# Reading the interface between a minibinder and a response regulator

The target is a response regulator from Hyphomicrobium, or possibly one domain of that protein. The site combines a helical surface with neighbouring loops, and an 85-residue minibinder meets it with two helices.

Target sequence: MKRCLIADHSEVVRKVARHYLESLSCEVVEARNADEALHVISTQNIAAVLLDWRLPGKTTVEFLSALRFSGIEHRPLVIYITTENDPADIRKAFAAGAHTYLLKPFDRESFTETMRNAALAPITVGGPSPTAGGSGYGHSDVHMPASASSMRP

Starting binder: SEFPLTEEQLAFLFRLQMRGEKEAREIAAAKVAAGSKKTLEELEDELFPKINPAMDRAVRAIERTGELDEEKDTEAMFKMLEKAQ

Structure prediction before any mutation:
């Protein structure tokens, strides 16, 4: 069972993400600011951190830098959570150590696909480029072509 | 006793929060255009936390009553942002 950290100041976002992670049989820990998140990561085995783009206390780059130099033997997978597809911002997060991204608002399908693709990254070459935007893209196209939407559940 | 939020109620509040954050960014941009001494990022950092009390109030109301009043919660959130201007 993997332990995941939700690092987000928003109670609503943490409740949504917790609900989805528990549906994937993940153990969940929450943090509301950067100091709390770094403390959890330093004291527990965290498989993945869902890092909000506006986590109080540190910028994304400062947080990821602190994580990189913390001396942790096994660093968590970093999923960068943001509200807009701003390529420059996403590139900064990836340069600092984020592994993938997920746009808010996300739903169960986009969240689950992002988590599944992230779990495959170490096996298949680290996943697609973050600027490609495929993973976690919350495009809920209820009118998706039958061949596209029915390709695989 | 309290009522846990359903997935549908959470989805609504999540989308409402995103609408509030978009409005906060627009307010910040308007203040910059009007000649604010603060940067866009500084203004956003002041406004984004103000969304949380509105969202917390909505969560607590649903936990107490089991019901979500979409129009009331929407109005309350945007009134909170209007006061922050």
């Amino acid at each position: 069972m993997k332990r995941c950290l939700i690092a987000d100041h928003s109670e609503v976002v943490r409740k949504v993400a917790r609900h989805y992670l528990e549906s994937l049989s993940c153990e969940v820990v929450e943090a509301r600011n950067a100091d709390e998140a770094l403390h959890v990561i330093s004291t527990q085995n965290i498989a993945a951190v869902l890092l909000d783009w506006r986590l109080p206390g540190k910028t994304t780059v400062e947080f990821l830098s602190a994580l990189r130099f913390s001396g942790i033997e096994h660093r968590p997978l970093v999923i960068y959570i943001t509200t807009e597809n701003d390529p420059a911002d996403i590139r900064k997060a990836f340069a600092a150590g984020a592994h993938t991204y997920l746009l808010k608002p996300f739903d169960r399908e986009s969240f689950t696909e992002t988590m599944r693709n992230a779990a495959l990254a170490p096996i298949t070459v680290g996943g697609p480029s973050p600027t490609a935007g495929g993973s976690g893209y919350g495009h809920s196209d209820v009118h998706m072509p039958a061949s596209a939407s029915s390709m695989r559940p | 006793s309290e009522f846990p939020l359903t997935e549908e109620q959470l989805a609504f509040l999540f989308r409402l929060q995103m609408r509030g954050e978009k409005e906060a960014r627009e307010i910040a941009a308007a203040k910059v255009a009007a000649g604010s001494k603060k940067t866009l990022e500084e203004l956003e950092d002041e406004l984004f936390p103000k969304i949380n009390p509105a969202m917390d109030r909505a969560v607590r109301a649903i936990e107490r009553t089991g019901e979500l009043d979409e129009e009331k919660d929407t109005e309350a959130m945007f009134k909170m942002l209007e006061k922050a201007q």

On the target, the helical part includes E11, V12, V13, K15, V16, H19, Y20 and R108. The loops supply H9, S10, W53, R54, T83, E84, K104, P105 and F106.

The structures and binding outcomes here are all predictions, with no measured affinities behind them. Each variant makes an edit to the incumbent, the best design so far, and is compared with it.

## Polar edges and the nonpolar centre

What does R25->M do in the binder's first helix? Predicted affinity is about the same, so the starting design remains the incumbent. R25 forms a salt bridge with target E84, whereas uncharged methionine only grazes target W53 and N85. In this design, the bridge appears dispensable.

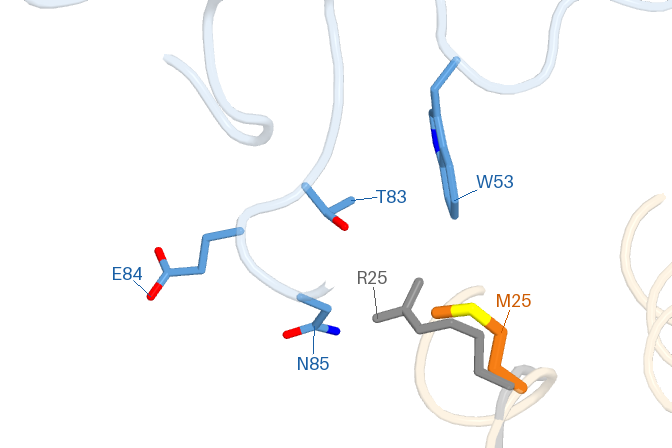
R25->M beside target W53, T83, E84 and N85, with the old side chain gray, the new one orange and target residues blue, as in all the close-ups. Only one of the repeated predictions is pictured each time, with dashes for its possible hydrogen bonds; the text follows the consensus of the predictions, so the two can differ.

How does D56->N fare in the second helix? The variant outperforms in silico and becomes the incumbent. Binder D56 puts a negative charge close to target E11, which is also negative. Asparagine is similar in size but neutral, and makes little contact with E11. The gain probably comes from relieving repulsion.

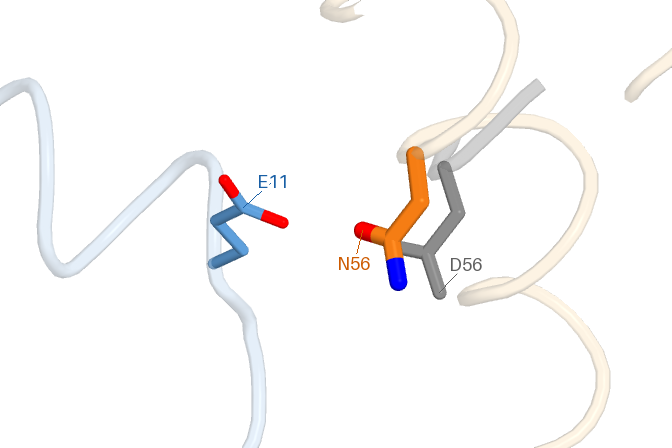
D56->N next to target E11.

What follows from F14->H in the first helix? The variant is predicted to bind far worse. Binder F14 rests against target V13, V16, K104, P105 and F106, a largely nonpolar patch. Histidine hydrogen-bonds to the F106 backbone but loses V13 and K104. Farther away, binder V59 leaves target K15, and binder R60 moves away from both its salt-bridge partner E11 and the like-charged K15. A smaller, polar ring seems to fill this patch poorly, even with an added hydrogen bond.

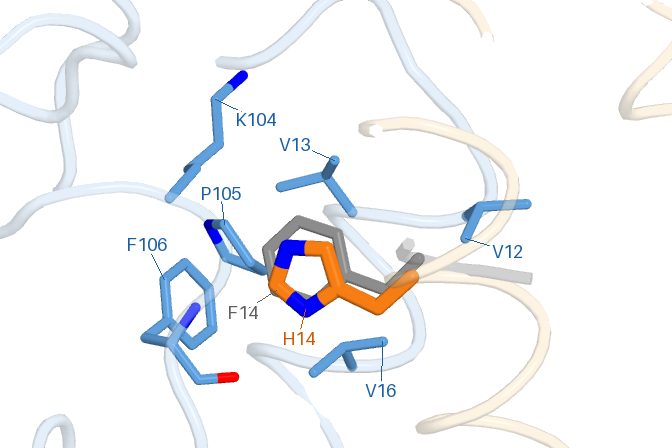
F14->H among target V12, V13, V16, K104, P105 and F106.

What is the effect of M55->P in the second helix? Predicted affinity is lower. Binder M55 lies against target V12, which proline hardly reaches. Proline also lacks the backbone NH used in helical hydrogen bonding, so lost packing and a disturbed helix may both contribute.

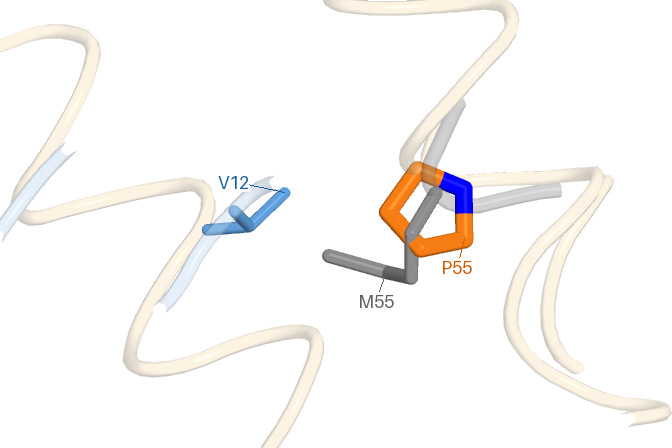
M55->P opposite target V12.

How does E21->D, in the first helix, compare? It is predicted to bind better, and the new incumbent carries both D56->N and E21->D. Binder E21 hydrogen-bonds to target H9 and forms a salt bridge with K104. Aspartate, one methylene shorter, makes neither interaction and only brushes K104. These contacts do not explain the gain, though the shorter side chain may let its neighbours settle more comfortably.

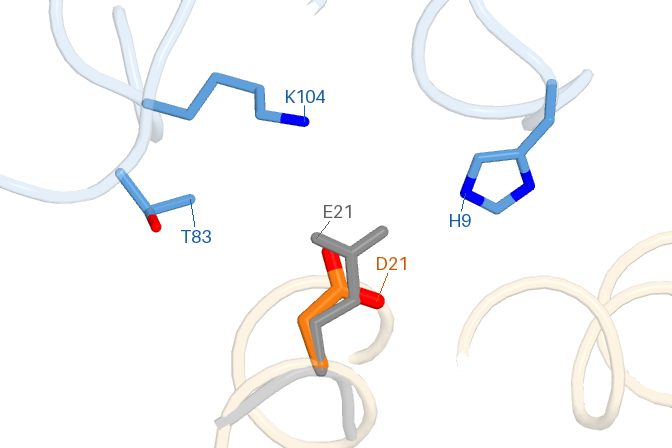
E21->D near target H9, T83 and K104.

## Around the target's loops

What does R25->M do in this incumbent? It underperforms by a wide margin in silico. Binder R25 now lies against target W53 and E84 as well as forming the E84 salt bridge. The methionine variant yields no reliable bound arrangement, so its contacts cannot be read. Arginine may matter more now that it also packs against the target. An edit tolerated in one design need not be tolerated in a close relative.

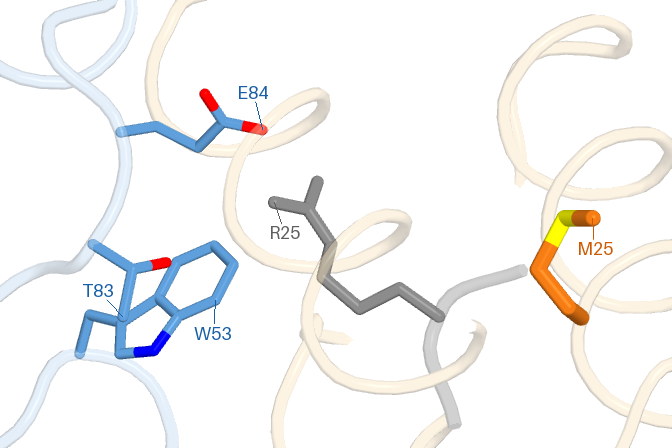
R25->M near target W53, T83 and E84, with the variant laid onto the earlier design's pose.

How does the first helix take F14->M? Predicted affinity is much lower. Methionine keeps phenylalanine's contacts with target V13, V16, P105 and F106 but loses K104. The surroundings shift too: binder E7 gives up its hydrogen bond and packing with target H19, and binder L10 leaves K15. New contacts, from binder F3 to K15, E7 to R108 and N56 to E11, do not compensate. A flexible chain may seat the helix less well than a broad, rigid ring.

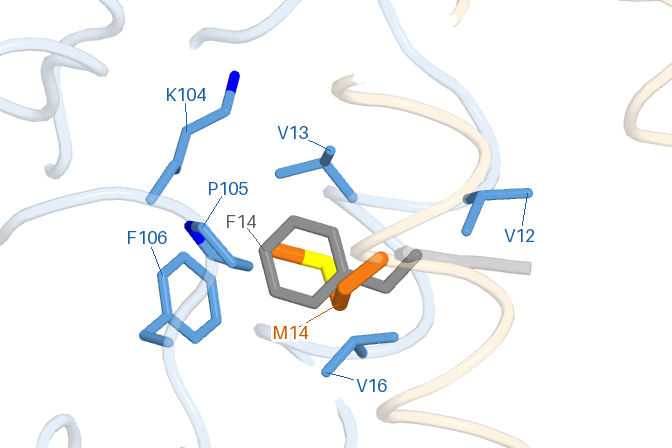
F14->M among target V12, V13, V16, K104, P105 and F106.

And what of F14->L? This variant is predicted to bind worse. Leucine retains target V13, V16 and F106 but misses K104 and P105. Every replacement tried here loses K104, which suggests that phenylalanine's reach and shape matter along with its hydrophobicity. Leucine's own contacts do not explain why it costs less than methionine.

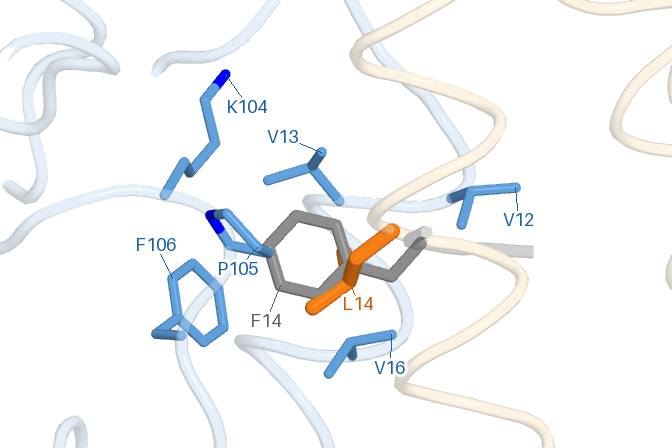
F14->L among target V12, V13, V16, K104, P105 and F106.

What happens with E41->L in the second helix? It underperforms in silico. Binder E41 lies along target R54 and makes a backbone hydrogen bond to it, while leucine only skims R54 and T59. Since the edit leaves the backbone atoms intact, losing that bond suggests a local shift. Glutamate's charge may also suit the neighbourhood of an arginine.

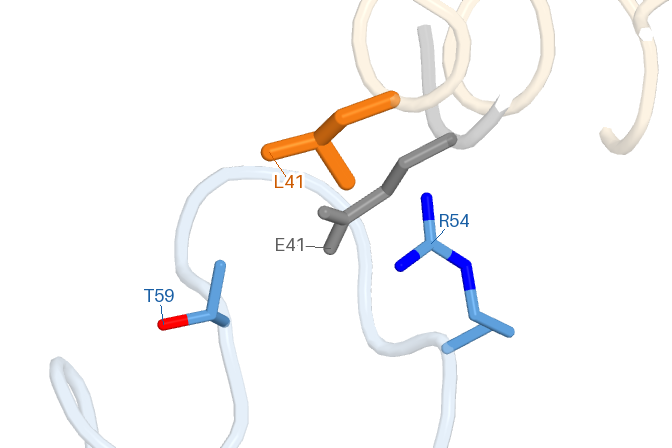
E41->L beside target R54 and T59.

Where does M18->I, in the first helix, leave the design? Predicted affinity is essentially unchanged, and the incumbent keeps M18. Both side chains pack against target K104 and P105. Either nonpolar shape seems able to cover the proline ring and the hydrocarbon stem of the lysine.

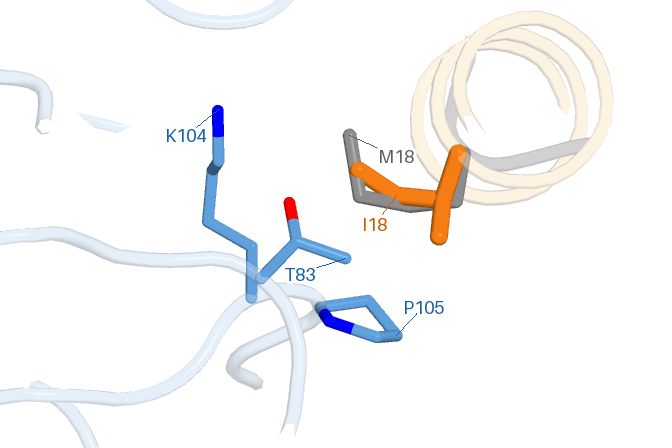
M18->I near target T83, K104 and P105.

What comes of E23->Q in the same helix? The variant performs about as well as the incumbent in silico and is not adopted. Neither glutamate nor glutamine has a lasting contact with the target, so removing this charge probably changes little at the interface.

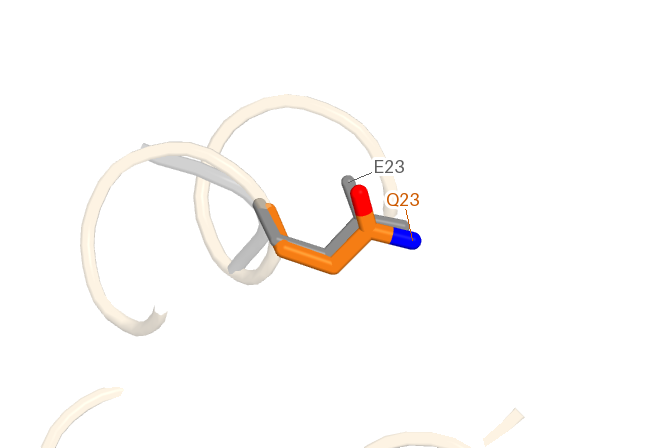
E23->Q, with no target residue close enough to be drawn.

How does F48->Y fare in the second helix? It is predicted to bind about equally well, so F48 stays. Phenylalanine packs against target W53 and R54. Tyrosine, with its added hydroxyl, keeps only R54, and binder R25 also loses W53. Packing on W53 thus appears optional here, at least while an aromatic ring still meets R54.

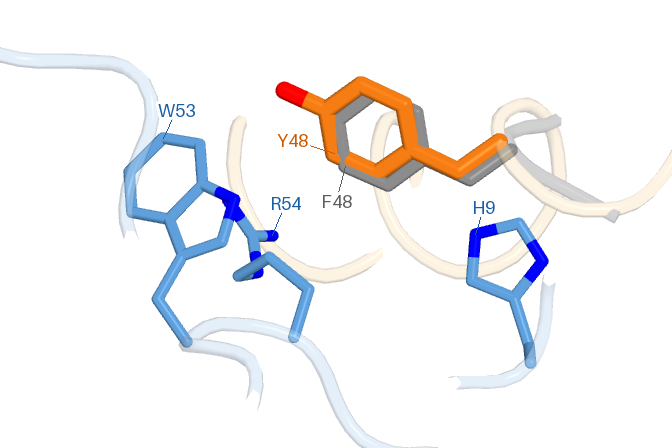
F48->Y beside target H9, W53 and R54.

## The target's helical face and flanking loops

What does E7->Q do near the start of the first helix? Predicted affinity is far lower. Binder E7 hydrogen-bonds to target H19, packs against H19 and Y20, and forms a salt bridge with R108. Glutamine loses all of this and only grazes target D107. The binder shifts, with L10 leaving target K15 and H19 and F14 leaving V16, while binder F3, D45 and F48 pick up target H19, P56 and H9, respectively. Because glutamine is so close in shape, the missing negative charge is the likely cause.

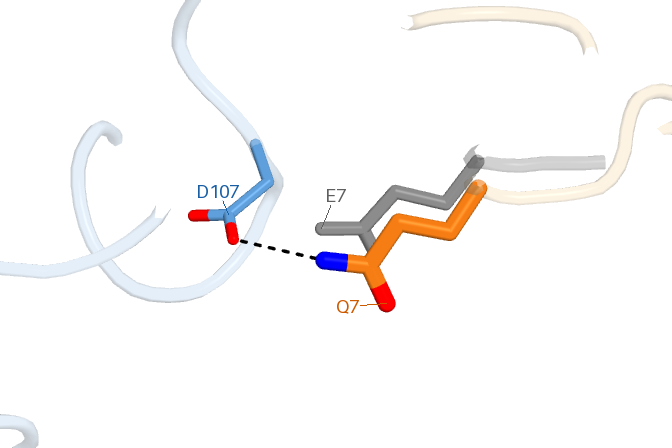
E7->Q near target D107, with the old binder laid onto the new pose.

What is the result of V59->D in the second helix? The variant is predicted to bind much worse. Binder V59 packs against target K15, and with aspartate no dependable pose emerges. An acid near a lysine might seem attractive, but valine probably uses the lysine's nonpolar stem. Aspartate would be costly to bury there, could be repelled by target E11, and is a poor helix former.

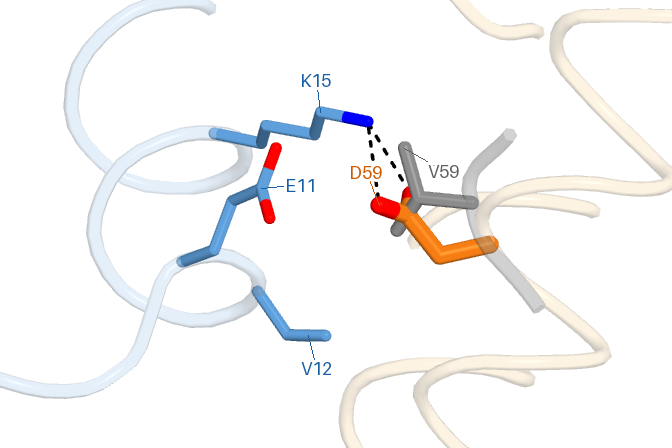
V59->D near target E11, V12 and K15.

How does N52->L, also in the second helix, compare? Predicted affinity is roughly level, and the incumbent stands. Binder N52 hydrogen-bonds to the side chain and backbone of target H9. Leucine instead packs against H9 and S10, while binder R25 loses its contact with W53. The new packing seems to offset the lost hydrogen bonds.

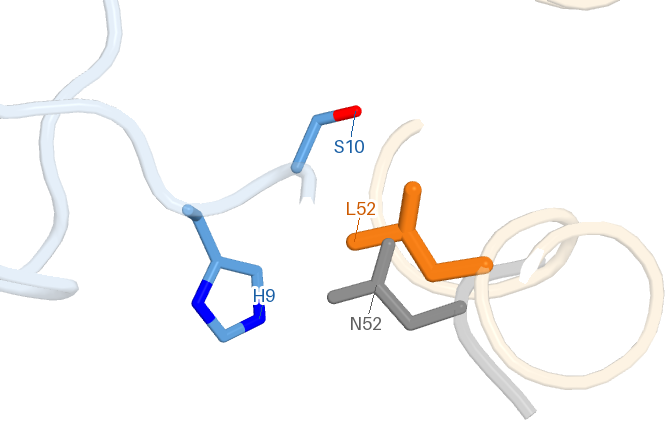
N52->L next to target H9 and S10.

What happens with E7->M in the first helix? It underperforms severely in silico. Methionine preserves the packing against target H19 and Y20, but the H19 hydrogen bond and R108 salt bridge disappear, and binder L10 loses H19. Together with the glutamine variant, this suggests that neither packing nor a neutral polar group can replace the carboxylate.

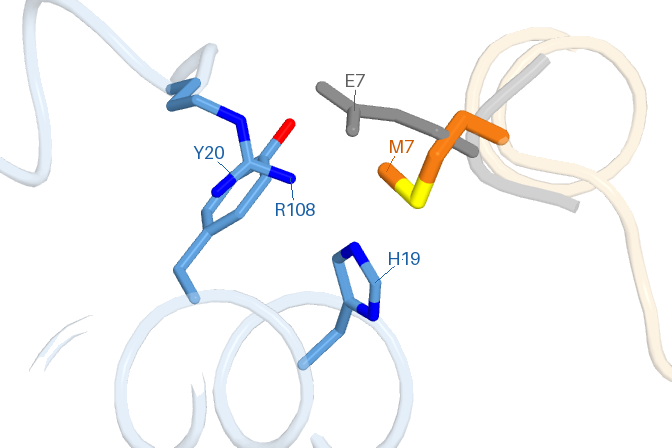
E7->M among target H19, Y20 and R108.

What follows from E41->K in the second helix? The variant is predicted to bind worse. Lysine abandons target R54, hydrogen-bonds to the backbone of target L55 and K58, and packs against K58 and T59. Binder Q17, D21 and D45 gain contacts with target S10, H9 and P56, respectively, but D45 loses its R54 salt bridge and L10 leaves K15. As with leucine, the cost may lie in a loosened hold on R54, which a positive side chain could also repel.

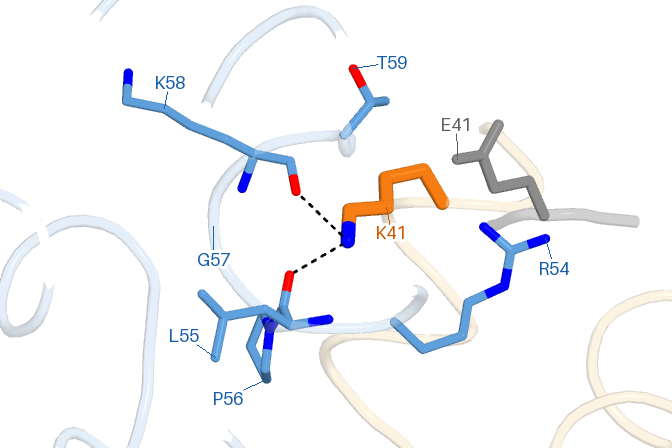
E41->K along target R54, L55, P56, G57, K58 and T59.

## The interface as a whole

The best design overall carries D56->N and E21->D. It is predicted to bind far better than the starting design, and its interface is modelled with confidence.

Final binder: SEFPLTEEQLAFLFRLQMRGDKEAREIAAAKVAAGSKKTLEELEDELFPKINPAMNRAVRAIERTGELDEEKDTEAMFKMLEKAQ

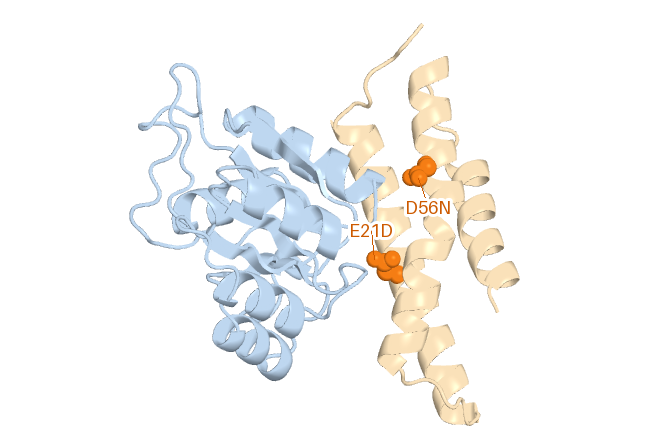
The whole final complex, with the target pale blue, the binder pale orange and the side chains that differ from the start as orange spheres.

On the binder's first helix, the predictions favor phenylalanine at 14, spanning target V13, V16 and K104 to F106, and glutamate at 7, meeting H19, Y20 and R108. Binder L10, L13 and Q17 fill out this face but are untested. Position 18 accepts methionine or isoleucine, and 21 does better with aspartate than glutamate. Arginine at 25, paired with target E84, is worth keeping once both adopted edits are present.

On the second helix, the predictions favor nonpolar M55 and V59 against target V12 and K15, and a neutral residue at 56 beside E11. Glutamate at 41 joins binder E44 and D45 around target R54. Position 48 accepts phenylalanine or tyrosine, and 52 accepts asparagine or leucine.

The computed outcomes argue against removing the charge at 7, shrinking or replacing the ring at 14, and placing leucine or lysine at 41, proline at 55, or aspartate at 56 or 59. They favor preserving the central packing and the key charge pairs over adding contacts at their expense.